The starting design was an antibody Fv directed against a HigA family addiction module antitoxin from Enterobacterales, possibly just one domain of it.

Target: MGEILTEEFLKPLNMSNDELAEAMGSCKQYIDDILCGLRRLTNEDARILAAIFGTDEDFWSNLQEMQVHREQQHK

Starting design: VH: EVQLVESGAEVKKPGSSVKVSCKASGYSFSDSVIHWVRQAPGQGLEWMGGIFILLDKTYYAQKFQGRVTITADESTSTAYMELSSLRSEDTAVYYCARRNVGKGPTALVWGQGTTVTVSS VL: QSALTQPASVSGSLGQSVTISCTGTSSDVGNYNYVSWYQQHPGKAPNLMIYETIRASGVSNRFSGSKSGNTASLTISGLQAEDEADYYCSSLVIFMAGVFGGGTKLTVL

Structure prediction before any mutation:
Amino acid sequence: MGEILTEEFLKPLNMSNDELAEAMGSCKQYIDDILCGLRRLTNEDARILAAIFGTDEDFWSNLQEMQVHREQQHK
Amino acid sequence: EVQLVESGAEVKKPGSSVKVSCKASGYSFSDSVIHWVRQAPGQGLEWMGGIFILLDKTYYAQKFQGRVTITADESTSTAYMELSSLRSEDTAVYYCARRNVGKGPTALVWGQGTTVTVSS
Amino acid sequence: QSALTQPASVSGSLGQSVTISCTGTSSDVGNYNYVSWYQQHPGKAPNLMIYETIRASGVSNRFSGSKSGNTASLTISGLQAEDEADYYCSSLVIFMAGVFGGGTKLTVL
Repeated sequence: MGEILTEEFLKPLNMSNDELAEAMGSCKQYIDDILCGLRRLTNEDARILAAIFGTDEDFWSNLQEMQVHREQQHK
Repeated sequence: EVQLVESGAEVKKPGSSVKVSCKASGYSFSDSVIHWVRQAPGQGLEWMGGIFILLDKTYYAQKFQGRVTITADESTSTAYMELSSLRSEDTAVYYCARRNVGKGPTALVWGQGTTVTVSS
Repeated sequence: QSALTQPASVSGSLGQSVTISCTGTSSDVGNYNYVSWYQQHPGKAPNLMIYETIRASGVSNRFSGSKSGNTASLTISGLQAEDEADYYCSSLVIFMAGVFGGGTKLTVL
């Protein structure tokens, strides 16, 4: 989750974690925890990310689910 | 080393269909996004659609909705684009382009192009 | 209907700089946030040069991208003969529906 968000969206757009937090209506620590994998996106978070970055409404939630599934298969 | 190899040139009649393949080599096909882009002779580039293989999620340009089908086969590391109801204006070179998700947006590789000629 | 407008051609002399513009005309403002630049020589596949402001691997620092308002710009400094090609802007991101500009032919004088 955090790698894709950072490498495909934040870095290319020159968007800081603070700017993302402000856009999401969250604090920086909440965003930092999501980016490092300590916190899962809620369904609300996923819809907000989709609106910010112009992805499909379910893109982020589907991506999170597929990454959890892959981790469970390797564990 | 990532490479994309497209299927050979085709000559088709109007009203028929064409299916172009794009075989990927190298690491982790499932983390790929495959785009399909065409270019008519002397014209610019035109995006047709794409697939994010991990999510099995396809996207189509509005112009091609209903005529194009994009699929992938992970067991052979091959993506496909099928264009139906061919017309003479569909004569073009058809490119596939691959991006590895998580490696940044500049990690993009193009196939060599497939010439499709639609002629009676 | 293209959402991205480019000049049909630009020219510059060896060693000079040129700038190619890419202006959005659609209500899809998101396309500007993901502007890419491609170079294409005759008979070859396009080659990604810049995504937003990030140069692709192996691309000379003579190529730079910027944007202001609804307009993205590709600037090529120190023009060389091999820079003569077609240049396209695009909003091609992961799998979002993209659009290409109509292309700009750069002639090196």

Every structure here, and every verdict on whether binding rose, fell or held, came from computation and not from measurement. Residues are numbered sequentially along each chain, and the antibody's are always marked heavy or light.

The Fv sat on a largely helical surface. In CDR-H2, heavy Phe52, Leu54 and Leu55 covered a hydrophobic patch around target Phe59, Leu63 and Met66. Beside it, heavy Asp31 paired with target Arg70, while heavy Lys57 and Tyr59 held target Asp56. CDR-H3 laid heavy Val101 against target Ile4 and offered the backbone of heavy Gly102 and Gly104 to target Glu8. The light chain gathered around target Phe9, Pro12 and Leu13, with light Phe95 reaching target Phe59.

## Trial 1: heavy 54 and 55

Changing heavy leucine 54 to tryptophan and heavy leucine 55 to isoleucine sent computed binding sharply down. Both leucines had rested on target Met66, and heavy Leu55 also met target Phe59 and Asn62. The variant could not be placed reliably, so its contacts were unknown. A bulky indole or a side chain branching near the backbone may have spoiled the fit.

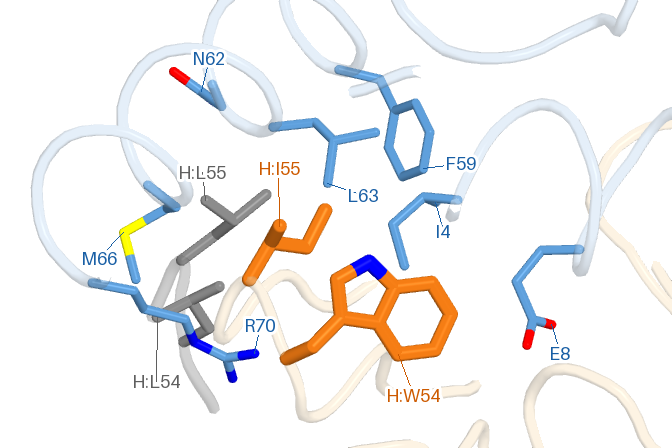
Heavy leucine 54 to tryptophan and leucine 55 to isoleucine, with old side chains gray, new ones orange and target residues, including Phe59 and Met66, blue. Here and below, any dashes link polar atoms that lie close in one sampled model; the discussion ignores those that don't recur across predictions.

## Trial 2: heavy 52 and light 52

With heavy phenylalanine 52 to tryptophan and light glutamate 52 to serine, the design scored below the start, which remained the running best. The phenylalanine had lain against target Phe59 and Leu63, and the glutamate against target Pro12. No dependable pose emerged, leaving crowding at the first site and lost packing at the second both plausible.

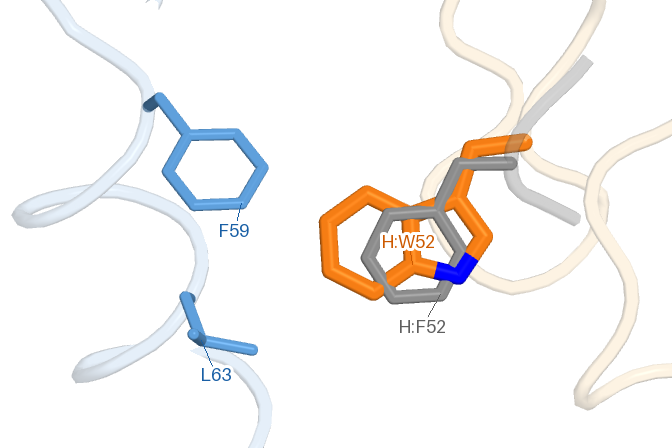
Heavy phenylalanine 52 to tryptophan, beside target Phe59 and Leu63.

## Trial 3: heavy 54 and light 34

The pairing of heavy leucine 54 to glycine with light tyrosine 34 to phenylalanine was predicted to be harmless, though it was not carried forward. Glycine gave up the contact with target Met66. The light-chain ring kept target Phe9 and Leu13 and added Pro12. Either the leucine and the tyrosine hydroxyl contributed little here, or a loss and a gain cancelled.

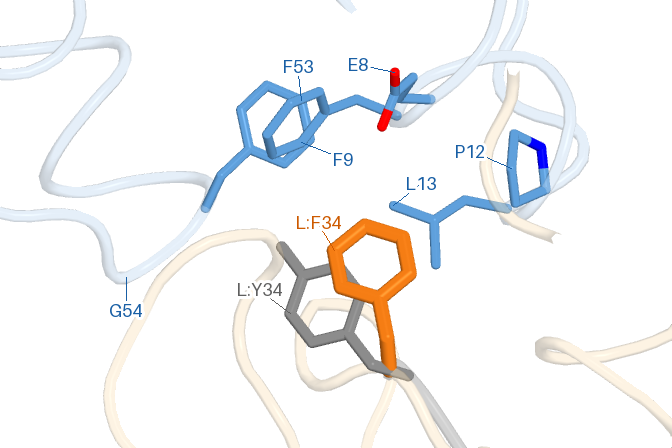
Light tyrosine 34 to phenylalanine, among target Phe9, Pro12 and Leu13.

## Trial 4: heavy 102 and light 33

Heavy glycine 102 to tyrosine, together with light asparagine 33 to phenylalanine, scored far above the start and gave a new running best. The tyrosine traded a backbone hydrogen bond to target Glu8 for packing against target Glu3 and Ile4. Light residue 33 made no lasting target contact in either form.

The surroundings shifted too. Heavy Leu55 gained target Leu63, heavy Pro105 gained target Glu8, and light Phe95 gained target Gly54, while heavy Gly104 lost its bond to target Glu8 and light Glu52 left target Pro12. The tyrosine was the more visible change, but the phenylalanine could have acted by shaping the loops, so neither could be credited alone.

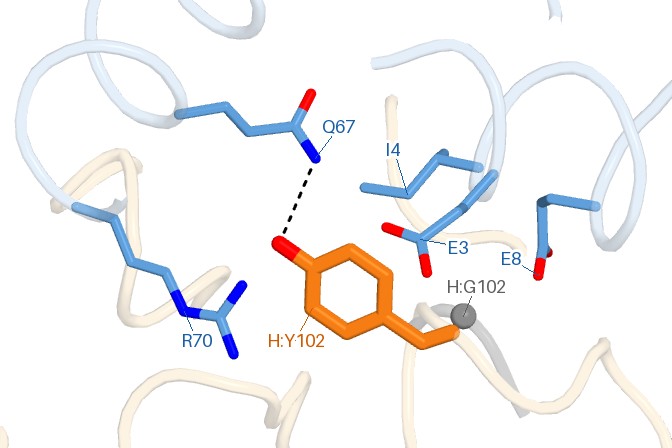
Heavy glycine 102 to tyrosine, with target Glu3, Ile4 and Glu8.

## Trial 5: light 30 and 52

After light glycine 30 to serine and light glutamate 52 to aspartate, computed binding went down steeply. In the running best, the glycine grazed target Gly54 and the glutamate leaned on target Leu13. The new pose was too uncertain to read. Aspartate keeps the charge but shortens the reach, and serine restricts the backbone more than glycine does; either might have been responsible.

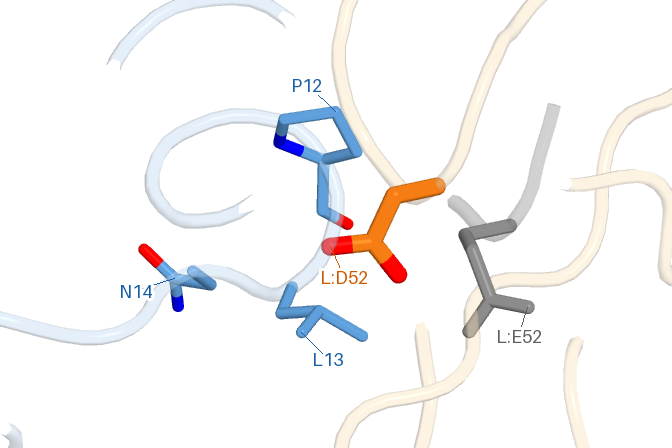
Light glutamate 52 to aspartate, near target Pro12, Leu13 and Asn14.

## Trial 6: heavy 55 and light 95

Combining heavy leucine 55 to histidine with light phenylalanine 95 to isoleucine was predicted to be very harmful. The leucine had nestled among target Phe59, Asn62, Leu63 and Met66, and the phenylalanine among target Phe9, Gly54, Thr55 and Phe59. There was no trustworthy model of the new complex, but a polar imidazole and a smaller branched side chain probably made a poorer cover for target Phe59.

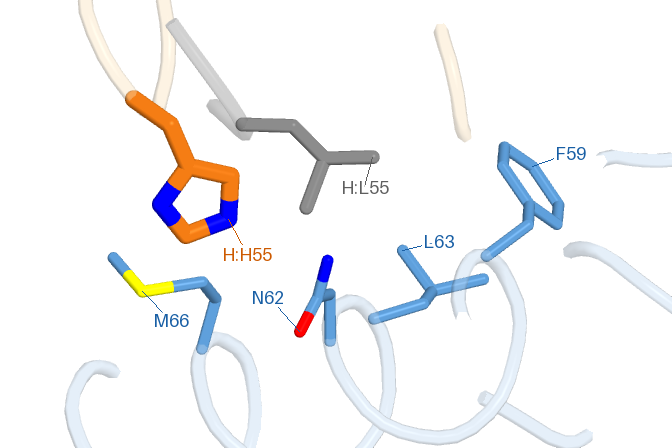
Heavy leucine 55 to histidine, laid onto the earlier design's pose beside target Phe59, Asn62, Leu63 and Met66.

## Trial 7: heavy 102 and light 96

Returning heavy tyrosine 102 to glycine while changing light methionine 96 to arginine brought computed binding up, and both replacements were kept. Heavy Gly102 and Gly104 recovered their backbone hydrogen bonds to target Glu8. The tyrosine's packing disappeared, as did that of heavy Pro105 on target Glu8 and light Tyr34 on target Phe9. The arginine, like the methionine, only brushed target Gly54.

The restored bonds may have helped, or a positive charge may have suited this acidic target at a distance. Because the design improved without the tyrosine, light Phe33 now looked a likely contributor to the earlier gain, although it was never tested alone.

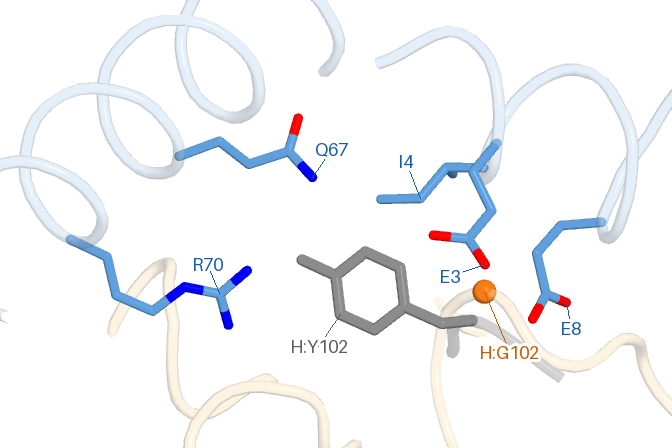
Heavy tyrosine 102 to glycine, with target Glu3, Ile4 and Glu8.

## Trial 8: heavy 100

On its own, heavy asparagine 100 to leucine was predicted to be helpful, and it joined the running best. Both side chains made only glancing contact with target Glu8, so the contacts did not explain the gain. Leucine may have steadied CDR-H3 from within.

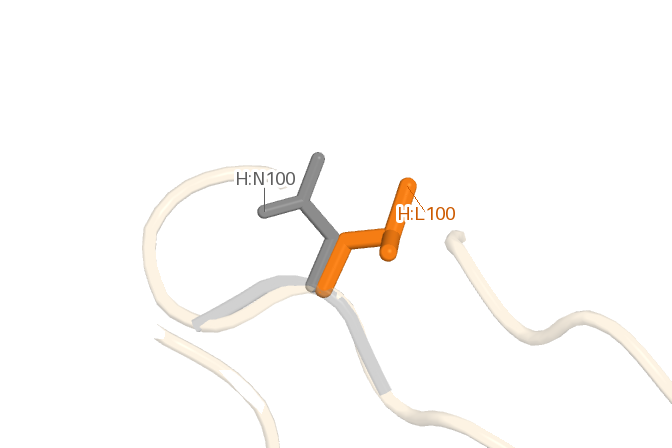
Heavy asparagine 100 to leucine, with no target residue close enough to be drawn.

## Trial 9: light 54

Light isoleucine 54 to lysine scored far below the running best. The isoleucine had merely skimmed target Pro12, too little contact to account for such a fall, and the variant's placement was uncertain. Repulsion from nearby target Lys11 was one possibility, and a disturbed CDR-L2 another.

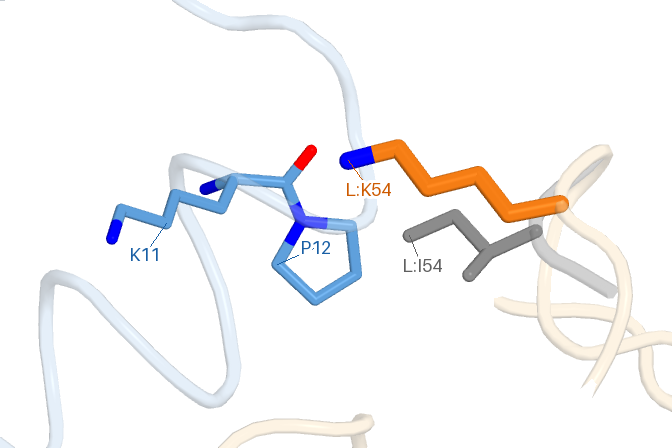
Light isoleucine 54 to lysine, superimposed on the earlier design's pose near target Lys11 and Pro12.

## Trial 10: light 95

When light phenylalanine 95 to isoleucine was tried alone, computed binding went far down. Isoleucine still reached target Phe9, Thr55 and Phe59, but not Gly54. Neighboring light Ile94 switched from target Phe59 to Phe9, and heavy Leu54 lost target Arg70. Hydrophobicity was apparently not enough at a site suited to a broad, flat ring. This replacement could have explained the fall in trial 6, though that did not clear the histidine.

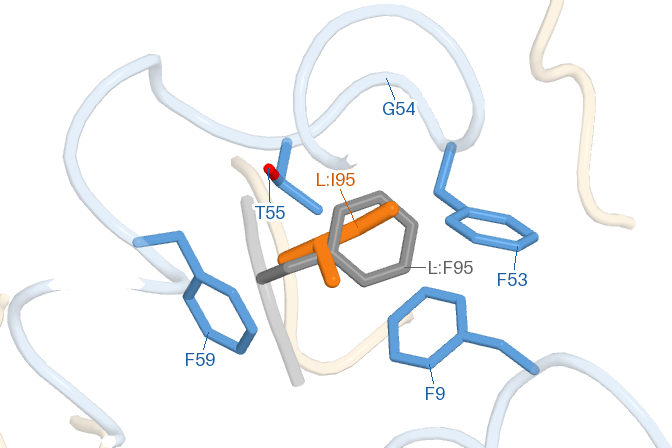
Light phenylalanine 95 to isoleucine, among target Phe9, Gly54, Thr55 and Phe59.

## Trial 11: heavy 59 and 101

Heavy tyrosine 59 to asparagine and heavy valine 101 to lysine were jointly predicted to be strongly harmful. The tyrosine had hydrogen-bonded to target Asp56, and the valine had sat against target Ile4. Without a reliable pose the cause stayed open: asparagine might have fallen short of the aspartate, or lysine might have brought charge into a nonpolar contact.

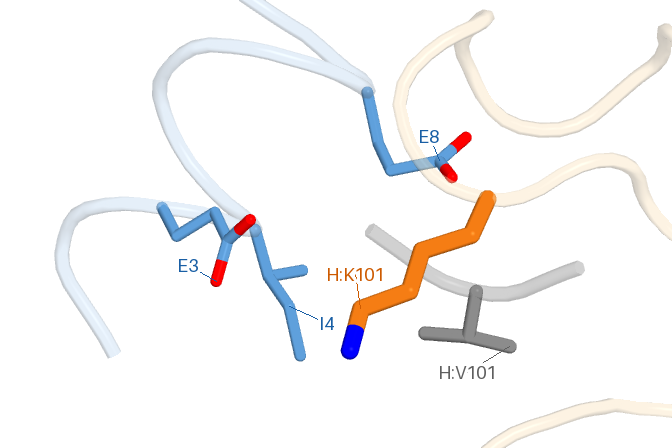
Heavy valine 101 to lysine, laid onto the earlier design's pose with target Glu3, Ile4 and Glu8.

## Trial 12: heavy 104

The single replacement of heavy glycine 104 to serine drove computed binding a long way down. The backbone hydrogen bond to target Glu8 gave way to a faint contact with target Glu7. Light Tyr34 also lost a hydrogen bond to the backbone of target Phe53. Renewed packing by light Tyr34 on target Phe9 and light Glu52 on target Pro12 did not compensate. The loop probably needed glycine's small size or backbone freedom here.

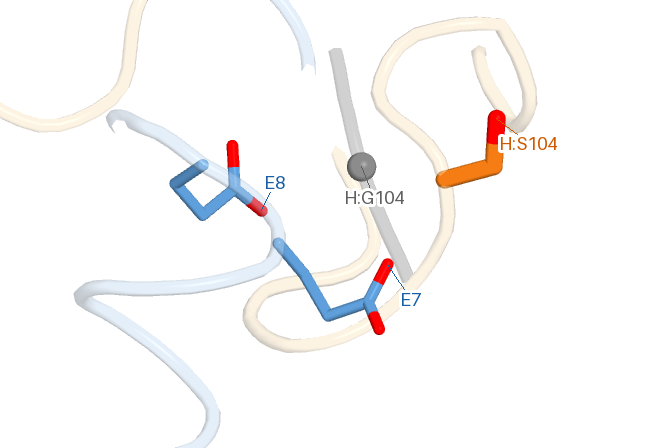
Heavy glycine 104 to serine, beside target Glu7 and Glu8.

## Trial 13: heavy 31 and 54

A variant carrying heavy aspartate 31 to tyrosine and heavy leucine 54 to glutamine scored far below the running best. Tyrosine lay against target Arg70 and hydrogen-bonded to it, but the salt bridge was gone, as was a bond from heavy Ser30 to that arginine. Glutamine scarcely reached target Met66 and Arg70, where leucine had packed. Since glycine had been tolerated at heavy 54 in trial 3, the lost charge pair was the likelier cause, though it was not isolated.

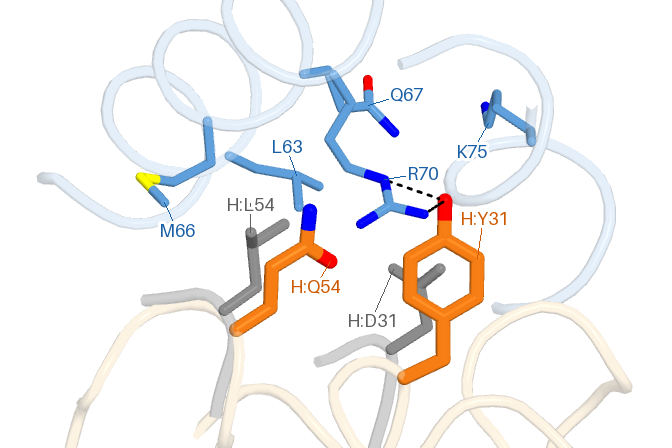
Heavy aspartate 31 to tyrosine and leucine 54 to glutamine, with target Met66, Gln67 and Arg70.

## Trial 14: heavy 101

Heavy valine 101 to serine was predicted to be severely harmful by itself. No convincing pose was found, but a small polar side chain would be a poor substitute for valine's methyl groups against target Ile4. The lysine variant in trial 11 fitted the same reading.

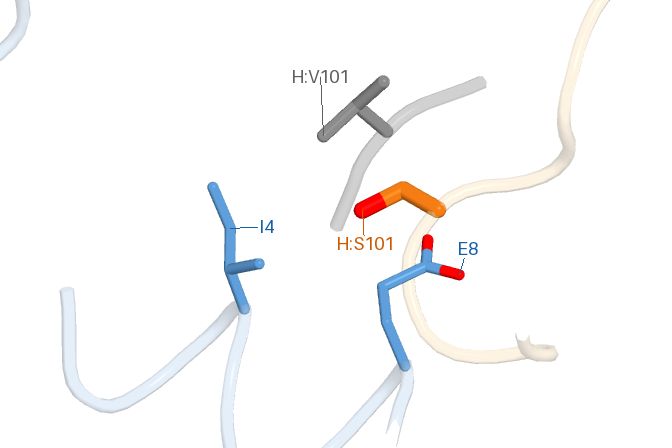
Heavy valine 101 to serine, superimposed on the earlier design's pose beside target Ile4 and Glu8.

## Trial 15: heavy 59 and 100

Heavy tyrosine 59 to tryptophan with heavy leucine 100 to isoleucine left computed binding about level, and neither was retained. Tryptophan lost the hydrogen bond to target Asp56 and found no steady partner, while isoleucine stayed at the fringe of target Glu8. Unless the two offset each other, that bond was dispensable, which pointed further toward the lysine as the trouble in trial 11.

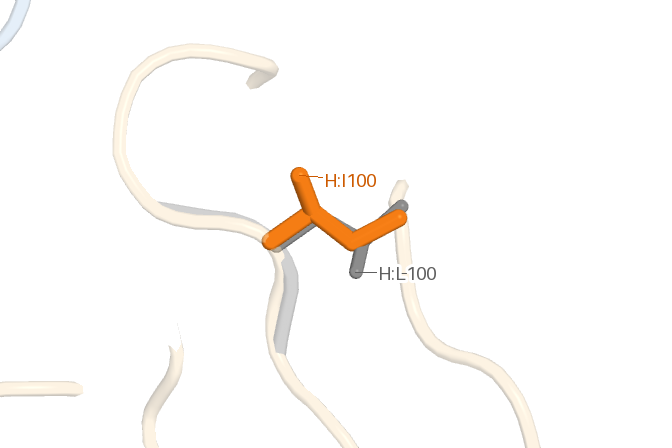
Heavy leucine 100 to isoleucine, with no target residue near enough to appear.

## Trial 16: heavy 54

Heavy leucine 54 to tyrosine scored below the running best. The ring kept the packing on target Met66 and Arg70, added target Leu63, and hydrogen-bonded to the backbone of target Met66 and Gln67. Light Tyr34 also gained packing on target Phe53. These richer contacts did not explain the decline; strain or the cost of burying a hydroxyl may have outweighed them.

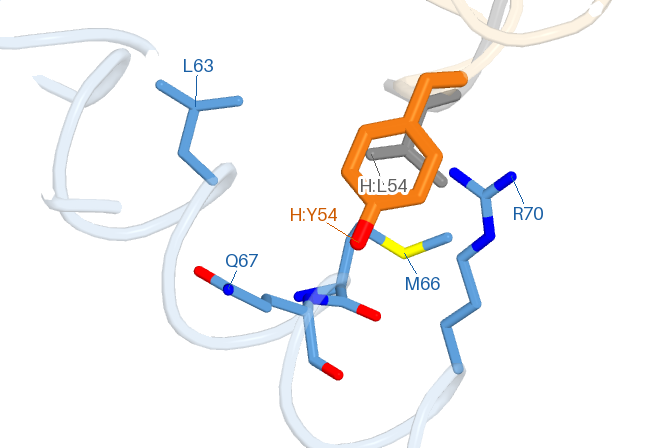
Heavy leucine 54 to tyrosine, with target Leu63, Met66, Gln67 and Arg70.

## The final design and what the target wants

The overall best was the design from trial 8, which scored far above the start. It carried light asparagine 33 to phenylalanine, light methionine 96 to arginine and heavy asparagine 100 to leucine, and its interface was predicted with confidence.

Final design: VH: EVQLVESGAEVKKPGSSVKVSCKASGYSFSDSVIHWVRQAPGQGLEWMGGIFILLDKTYYAQKFQGRVTITADESTSTAYMELSSLRSEDTAVYYCARRLVGKGPTALVWGQGTTVTVSS VL: QSALTQPASVSGSLGQSVTISCTGTSSDVGNYFYVSWYQQHPGKAPNLMIYETIRASGVSNRFSGSKSGNTASLTISGLQAEDEADYYCSSLVIFRAGVFGGGTKLTVL

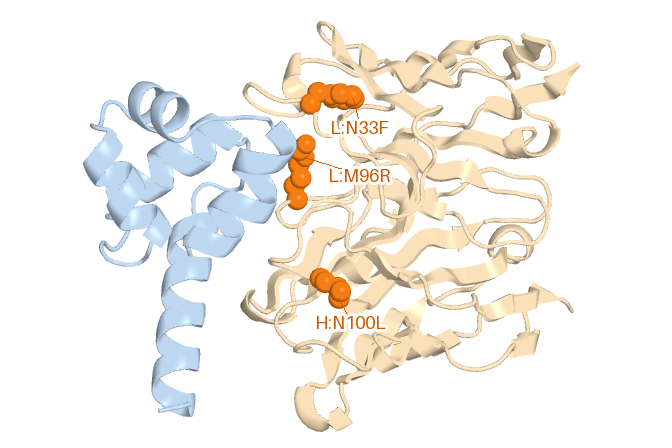
The whole final complex, with the target pale blue, the binder pale orange and side chains that differ from the start as orange spheres.

The predictions favored well-fitted hydrophobic contacts, most clearly an aromatic ring at light 95 against target Phe9 and Phe59, and a compact nonpolar residue at heavy 101 against target Ile4. They also favored glycine at heavy 104, whose backbone joined that of heavy Gly102 and the charge of heavy Arg99 in holding target Glu8. Paired replacements gave less direct support for keeping heavy Phe52 and Leu55 over the hydrophobic patch and heavy Asp31 opposite target Arg70.

Positions with little target contact mattered too. An aliphatic residue was preferred at heavy 100, and light Phe33 and Arg96 each arrived in a favorable pair. The computed results argued against polar residues at heavy 101, lysine at light 54, serine at heavy 104 and large aromatics at heavy 54, even where a bigger side chain added contacts.